The target was a polymerase beta nucleotidyltransferase domain-containing protein from Gammaproteobacteria: MTIEQSQHLHQLKALAASHPEVAVLWLYGSQAKGNASEHSDWDLAVAFDPVKAESVLDTRIRAELLAMDWQRALGLPEGKLSVVDINLAPIPLAFGIINANKLIFSRDEGRRMQEESRIMSQMELDYFAQSL

The starting binder was a 117-residue nanobody (VHH): EVQLVESGGGLVQPGRSLTLSCAASGSSISTAFMGWYRQAPGKQRELVAAILDGETYYADSVKGRFTISRDNAKNSIYLQMNSLRPEDTALYYCARKRNAFTTKYYWGQGTQVTVSS

The two are predicted to dock like this:
């Protein structure tokens, strides 16, 4: 991990800790696998607080807005940081994210455990149901 | 290849209206996240309005003044901009999310809107 990559990781932890709606933050992709270059994308997954009086699109757009804000805060070019909402990710992707096991922030360990359990259970039902 | 082409920009006086159009080709937009973004000189690109599955989103700075719409038959989205202000001056981009799982986009080349007395 380069000095720049370590600084970005520290910034992401601080940004998540200060954000009122981010409960859990996972890292995935090349940065999580340890084969990232200094120009590699930052691929992040977030569990947002579930309790908001928002429209359906407001829920879906939170990851987009977060990615724009954090990209700006880190001084990264467009396309170098992405955020997926863990509740909106397809189960195979979400399963890969939790199996990478690179939790970089959690304000709510109960929520993290609930999401990981949900993803494991849904992967088993969807995968094994097709196998039956 | 997905392509997005914006049109309808121009020079207008404050308080006037403009309609921007974005014609998409290479893929249907009927179920896609589509948005209008803008970038003023020296500022970062910001989301102005978005549409997905009939639901809409507006930035606070444009609520009540701007309206996004979609015409699936023309594979196009529109931005109706009313009560324009000098601070709405920017290069306006049409954007399409590449898929539901990422914040990467296809971008148009942009259309300039200038609001000046």
């Amino acid at each position: 991990m380069t000095i720049e990559q370590s600084q970005h990781l520290h910034q992401l932890k601080a940004l998540a800790a200060s954000h009122p709606e981010v409960a859990v933050l996972w890292l995935y992709g090349s940065q999580a696998k340890g084969n990232a270059s200094e120009h590699s994308d930052w691929d992040l997954a977030v569990a947002f607080d579930p309790v908001k009086a928002e429209s359906v699109l407001d829920t879906r757009i939170r990851a987009e807005l977060l990615a724009m804000d954090w990209q700006r805060a880190l001084g990264l070019p467009e396309g170098k940081l992405s955020v997926v909402d863990i509740n909106l990710a397809p189960i195979p992707l979400a399963f890969g994210i939790i199996n990478a096991n690179k939790l970089i922030f959690s304000r709510d360990e109960g929520r993290r455990m609930q999401e990981e359990s949900r993803i494991m259970s849904q992967m088993e039902l969807d995968y094994f149901a097709q196998s039956l | 290849e997905v392509q997005l082409v914006e049109s309808g920009g121009g020079l207008v006086q404050p308080g006037r209206s403009l309609t921007l159009s974005c014609a998409a080709s290479g893929s249907s937009i009927s179920t896609a996240f589509m948005g209008w973004y803008r970038q003023a000189p020296g500022k970062q690109r910001e989301l102005v309005a978005a549409i997905l599955d009939g639901e809409t989103y507006y930035a606070d700075s444009v609520k009540g003044r701007f309206t996004i719409s979609r015409d699936n038959a023309k594979n196009s989205i529109y931005l109706q901009m009313n009560s324009l202000r000098p601070e709405d001056t920017a290069l306006y981009y049409c954007a399409r999310k590449r898929n539901a799982f990422t914040t990467k986009y296809y971008w148009g080349q942009g259309t300039q809107v200038t609001v000046s007395s």

Residues are numbered sequentially along each chain, not by an antibody scheme. Structures and outcomes were computed rather than measured, with binding assessed from each predicted interface.

The site centred on a helical stretch of the target, where hydrophobic L57, I61 and M68 lay beside charged R60 and E64. Binder residues F33, L47, L52 and Y57 gathered around target L57 and I61. From the binder's CDR3, K97, T103 and Y105 met target E64, while K104 paired with target D41. The starting binder served as the first working design.

## Variant 1: Y57I

There was reason to expect that Y57I, in CDR2, made binding weaker. The tyrosine had rested against target L57 and I61, and with isoleucine the binder could not be placed reliably. A shorter, branched side chain may have failed to cover this patch as the ring had. Y57 stayed.

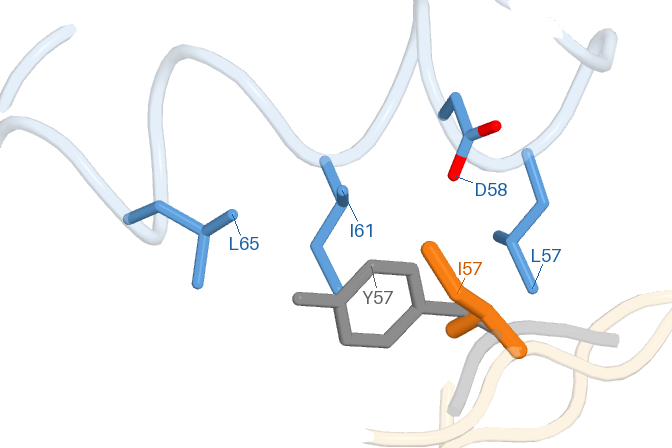
Y57I is shown with the old side chain in gray, the new one in orange, and target L57, D58, I61 and L65 in blue. The close-ups each come from a single predicted structure, whose polar contacts are dashed; the text goes by what most predictions agree on, which may be fewer bonds.

## Variant 2: T102K and T103L

With T102K and T103L in CDR3, predicted engagement with the target remained about steady. Binder T102 had only grazed target E64, whereas K102 formed a salt bridge with target D43. Binder T103 had lain against target E64 and A67, while L103 met A67 and M68 and made a backbone hydrogen bond with target G79. The new contacts brought no net advantage, and neither substitution was kept.

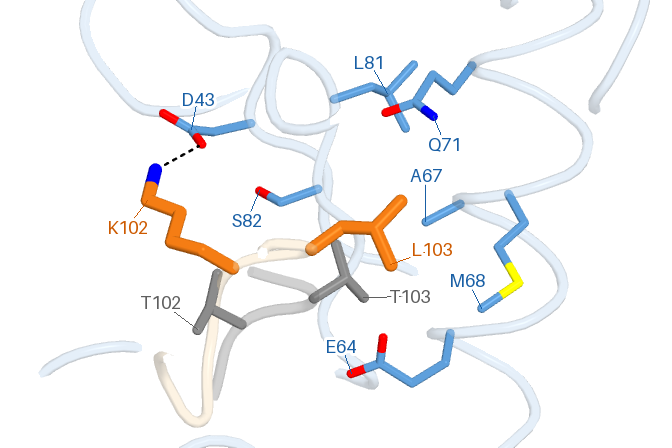
T102K and T103L are shown near target D43, E64, A67 and M68.

## Variant 3: T103F

T103F was modelled as an affinity-reducing change. The threonine had sat against target E64 and A67, but the phenylalanine variant gave no dependable arrangement of the complex. Since leucine had been tolerated here alongside T102K, the difficulty may have been the rigid ring rather than any increase in size. T103 was retained.

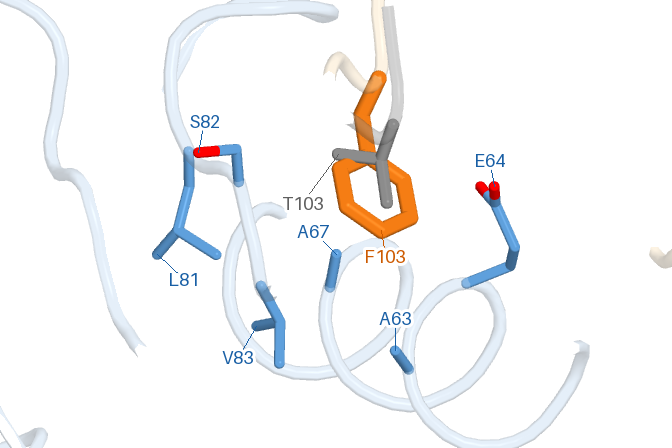
T103F is shown among target A63, E64, A67 and V83.

## Variant 4: F33H and A100E

The prediction gave reason to expect that F33H in CDR1 and A100E in CDR3 together made binding stronger. Binder F33 had contacted target L57 and I61, while H33 contacted L57 and R60. Binder A100 had lacked a consistent partner, but E100 formed a salt bridge with target R60. Target E64 also changed partners, losing binder K97 and gaining a hydrogen bond from Y37.

An acid and a polar ring plausibly suited the arginine, although their contributions could not be separated. Both entered the working design.

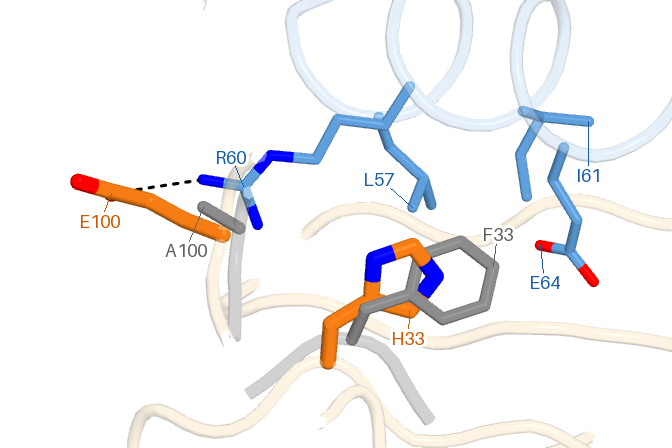
F33H and A100E are shown with target L57, R60, I61 and E64.

## Variant 5: T56W

The T56W variant's engagement with the target was predicted to fade. This CDR2 position only brushed target L57, whether it held threonine or tryptophan. The large ring therefore added no real contact, though the contacts did not explain the decline. T56 stayed.

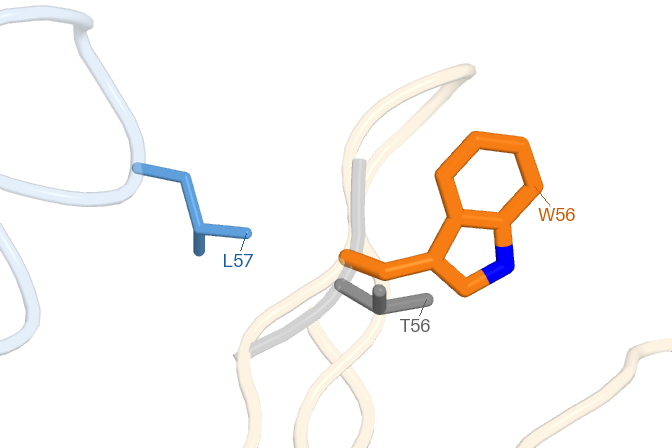
T56W is shown beside target L57.

## Variant 6: Y57G and Y105L

In the modelled complex, Y57G with Y105L was a strongly affinity-reducing change. Binder Y57 had covered target L57 and I61, and binder Y105 had leaned on target E64 and hydrogen-bonded to it. Without these rings, the binder's position became uncertain. The earlier Y57I result suggested that position 57 bore some of the cost, but this pair did not isolate it. Both substitutions were dropped.

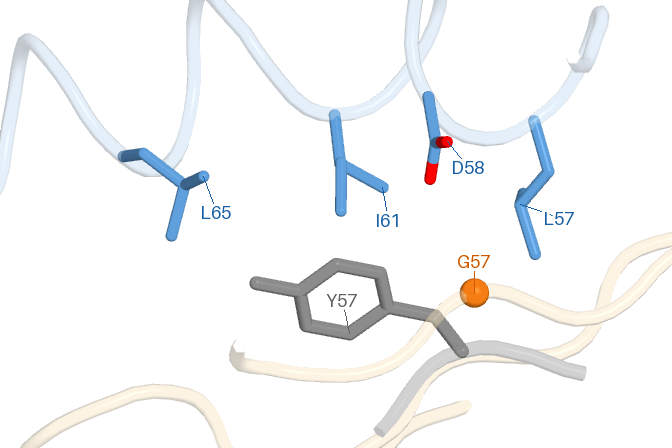
Y57G is shown with target L57, D58, I61 and L65.

## Variant 7: Y57W and T102I

Y57W and T102I together were expected to make binding stronger. Binder W57 preserved the tyrosine's contacts with target L57 and I61 and extended to L65. Binder position 102 remained peripheral, with threonine skimming target S82 and V83 and isoleucine skimming Y28, V83 and V84.

Wider aromatic coverage of the hydrophobic patch was a plausible explanation, consistent with the losses in the isoleucine and glycine variants at position 57. A contribution from T102I could not be excluded, and both were carried forward.

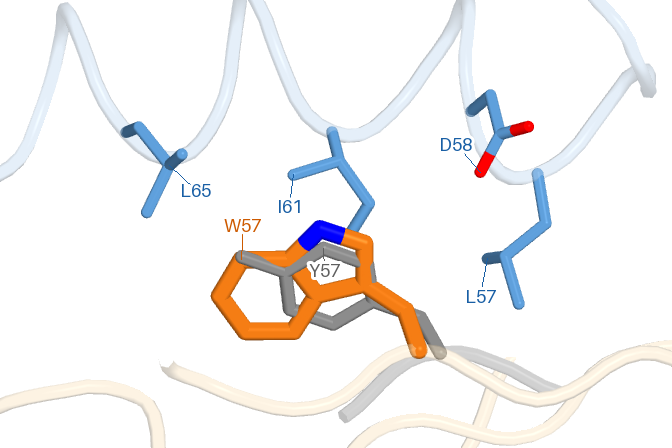
Y57W is shown against target L57, I61 and L65.

## Variant 8: A50M

With A50M in CDR2, predicted engagement faded sharply. Alanine had touched target L57, and methionine reached I61 and E64 as well. Its neighbours shifted: binder H33 gained a hydrogen bond to target R60 and binder K97 a salt bridge to target E64, but binder Y37 and E55 lost their hydrogen bonds to target E64 and S55, and binder L52 left target R60. The longer side chain may have crowded an already fitted region. A50 was retained.

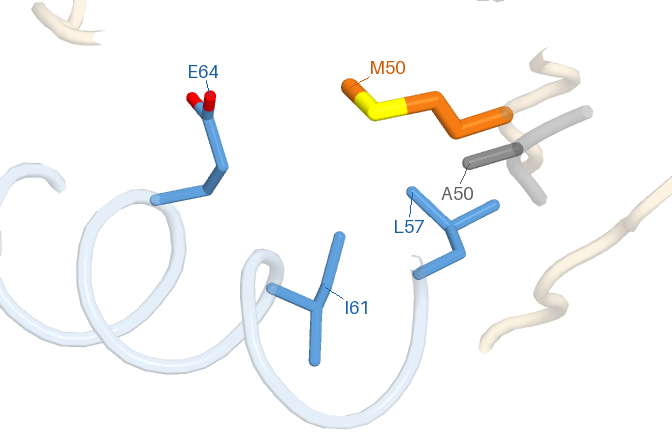
A50M is shown with target L57, I61 and E64.

## Variant 9: L52I and F101M

L52I in CDR2 with F101M in CDR3 was computed to reduce affinity. Binder L52 had spanned target L57 and R60, while I52 reached only L57. Binder F101 had rested on target L88 and P90, while M101 met P90 and L93. Binder Y37 and E55 again lost their hydrogen bonds, although K97 regained target E64. Either change of shape could have loosened the fit, and neither was kept.

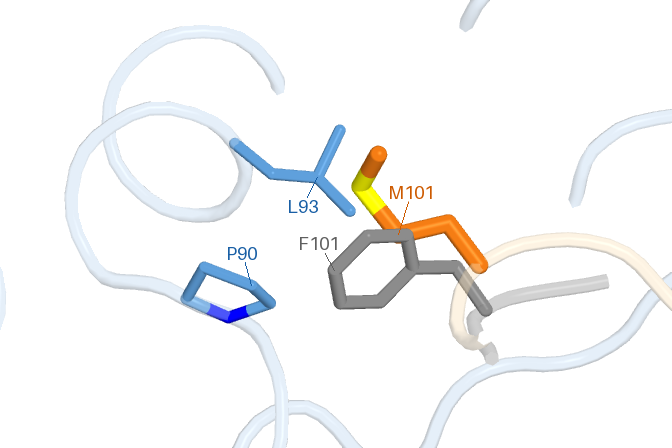
F101M is shown near target P90 and L93, with the old binder laid onto the new pose.

## Variant 10: F101R and Y105F

There was reason to expect that F101R with Y105F made binding neither stronger nor weaker. Binder R101 contacted target L93 in place of L88 and P90. Binder F105 stayed against target E64 but lacked the hydroxyl for the tyrosine's hydrogen bond. That bond and the ring at position 101 thus appeared dispensable, unless opposing effects had cancelled. The working design was unchanged.

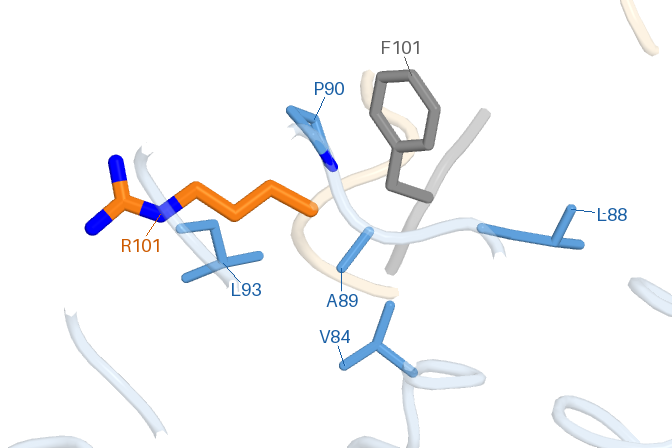
F101R is shown with target L88, P90 and L93.

## Variant 11: L52D and Y105L

With L52D and Y105L, modelled engagement faded. Binder D52 still touched target L57 and turned the leucine's contact with target R60 into a salt bridge. Binder L105, however, hardly reached target E64, which the tyrosine had both contacted and hydrogen-bonded. Losing the ring, or stripping water from a charge beside a hydrophobic patch, may have outweighed the new ion pair. Both were set aside.

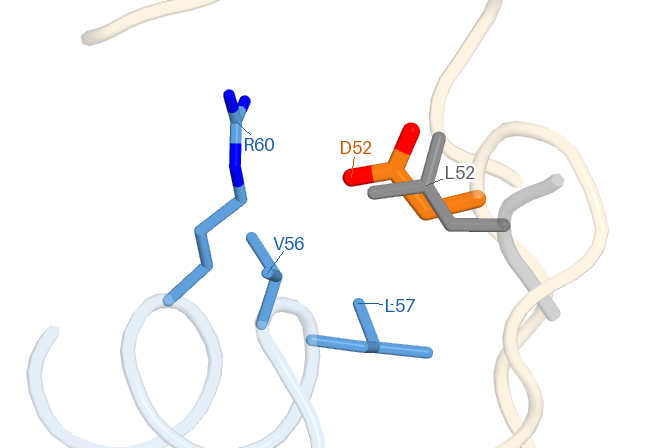
L52D is shown with target V56, L57 and R60.

## Variant 12: K104G

K104G, in CDR3, was predicted to be a strongly affinity-enhancing change. The lysine had paired with target D41 and touched S82, whereas glycine hydrogen-bonded to target E64 through its backbone. Binder Y37 and Y105 gave up their hydrogen bonds to that glutamate, and binder F101 left target L88. Meanwhile, binder H33, R45 and L52 gained contacts with target R60, M68 and V56, respectively.

Glycine's small size and backbone freedom probably let the loop settle against the helix, which seemed worth more than the salt bridge. K104G joined the working design.

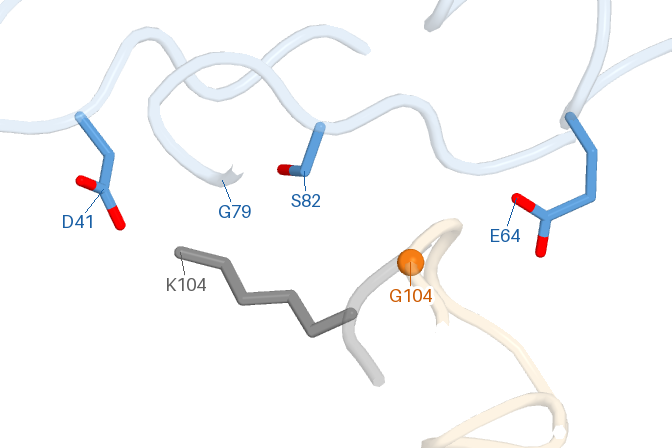
K104G is shown with target D41, E64, G79 and S82.

## Variant 13: E55M and G104K

E55M in CDR2 with the reversion G104K was expected to make binding much weaker. Binder M55 contacted target V56 and L57 but lost the glutamate's hydrogen bond to target S55. Binder K104 recovered its salt bridge with target D41 at the expense of the backbone bond to E64, and the recent contacts of binder R45 and L52 disappeared. This largely mirrored the previous variant, so the lysine probably explained much of the loss, leaving the effect of E55M unclear. Neither was adopted.

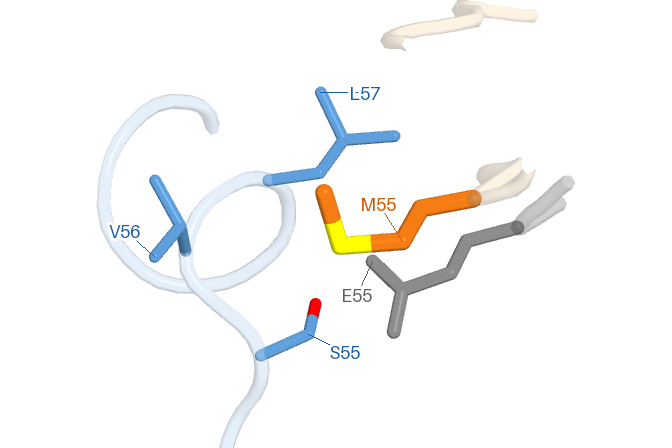
E55M is shown beside target S55, V56 and L57.

## Variant 14: K97L and Y105D

With K97L and Y105D in CDR3, computed engagement fell steeply. In the working design, binder K97 lay against target R60 and formed a salt bridge with target E64, which binder Y105 also contacted. The variant yielded no trustworthy placement. Removing a positive charge and adding a negative one near that glutamate may have created repulsion. K97 and Y105 stayed.

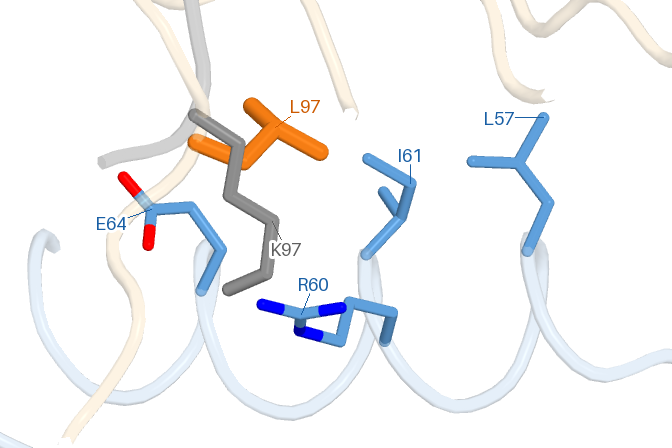
K97L is shown with target L57, R60, I61 and E64.

## Variant 15: A50V and K97T

A50V with K97T was modelled as a strongly affinity-reducing change. Binder V50 added target I61 to the alanine's contact with L57, but binder T97 held neither target R60 nor E64. Binder H33, R45 and L52 also lost contacts. The result fitted both crowding at position 50 and a need for lysine at 97, without distinguishing them. Both substitutions were discarded.

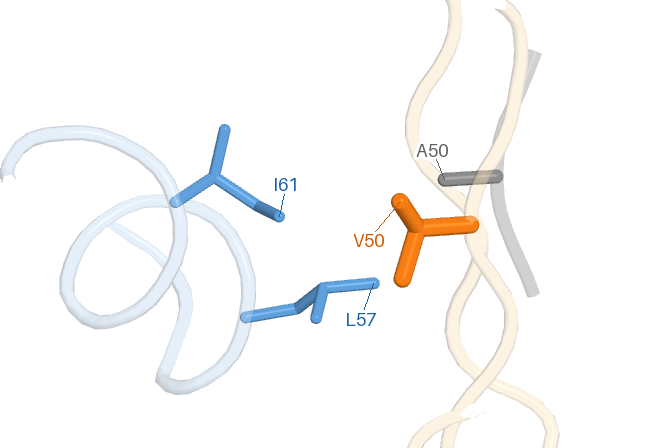
A50V is shown beside target L57 and I61.

## The final design and the target's preferences

The best design carried F33H, Y57W, A100E, T102I and K104G: EVQLVESGGGLVQPGRSLTLSCAASGSSISTAHMGWYRQAPGKQRELVAAILDGETWYADSVKGRFTISRDNAKNSIYLQMNSLRPEDTALYYCARKRNEFITGYYWGQGTQVTVSS

It was predicted to bind far better than the starting nanobody, and its interface was modelled with confidence.

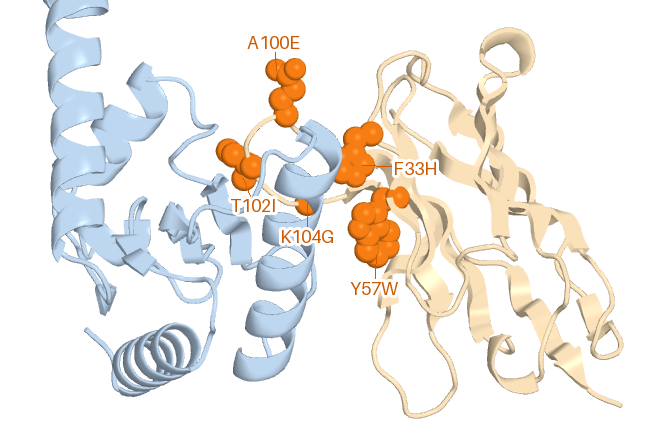
The final complex is shown with the target in pale blue, the binder in pale orange, and the side chains that differ from the start as orange spheres.

The predictions favored a binder that covered the helix's hydrophobic face and complemented the charges beside it. Around target L57 and I61, this meant a large aromatic at binder position 57, a small alanine at 50 and leucine at 52. Target R60 was met by a polar ring at binder 33 and an acid at 100, a pair only tested together. Target E64 was best served by lysine at binder 97, an aromatic ring at 105 and especially glycine at 104, the clearest gain from a single substitution. Binder T103 hydrogen-bonded to the target strand at V83, while framework Y37, R45 and W107 surrounded target M68.

The predictions disfavored methionine at binder 50, tryptophan at 56, phenylalanine at 103 and lysine at 104, along with variants that removed the ring at 57 or the lysine at 97. An added contact or salt bridge was not enough by itself, and the fit of the surrounding interface appeared to matter more.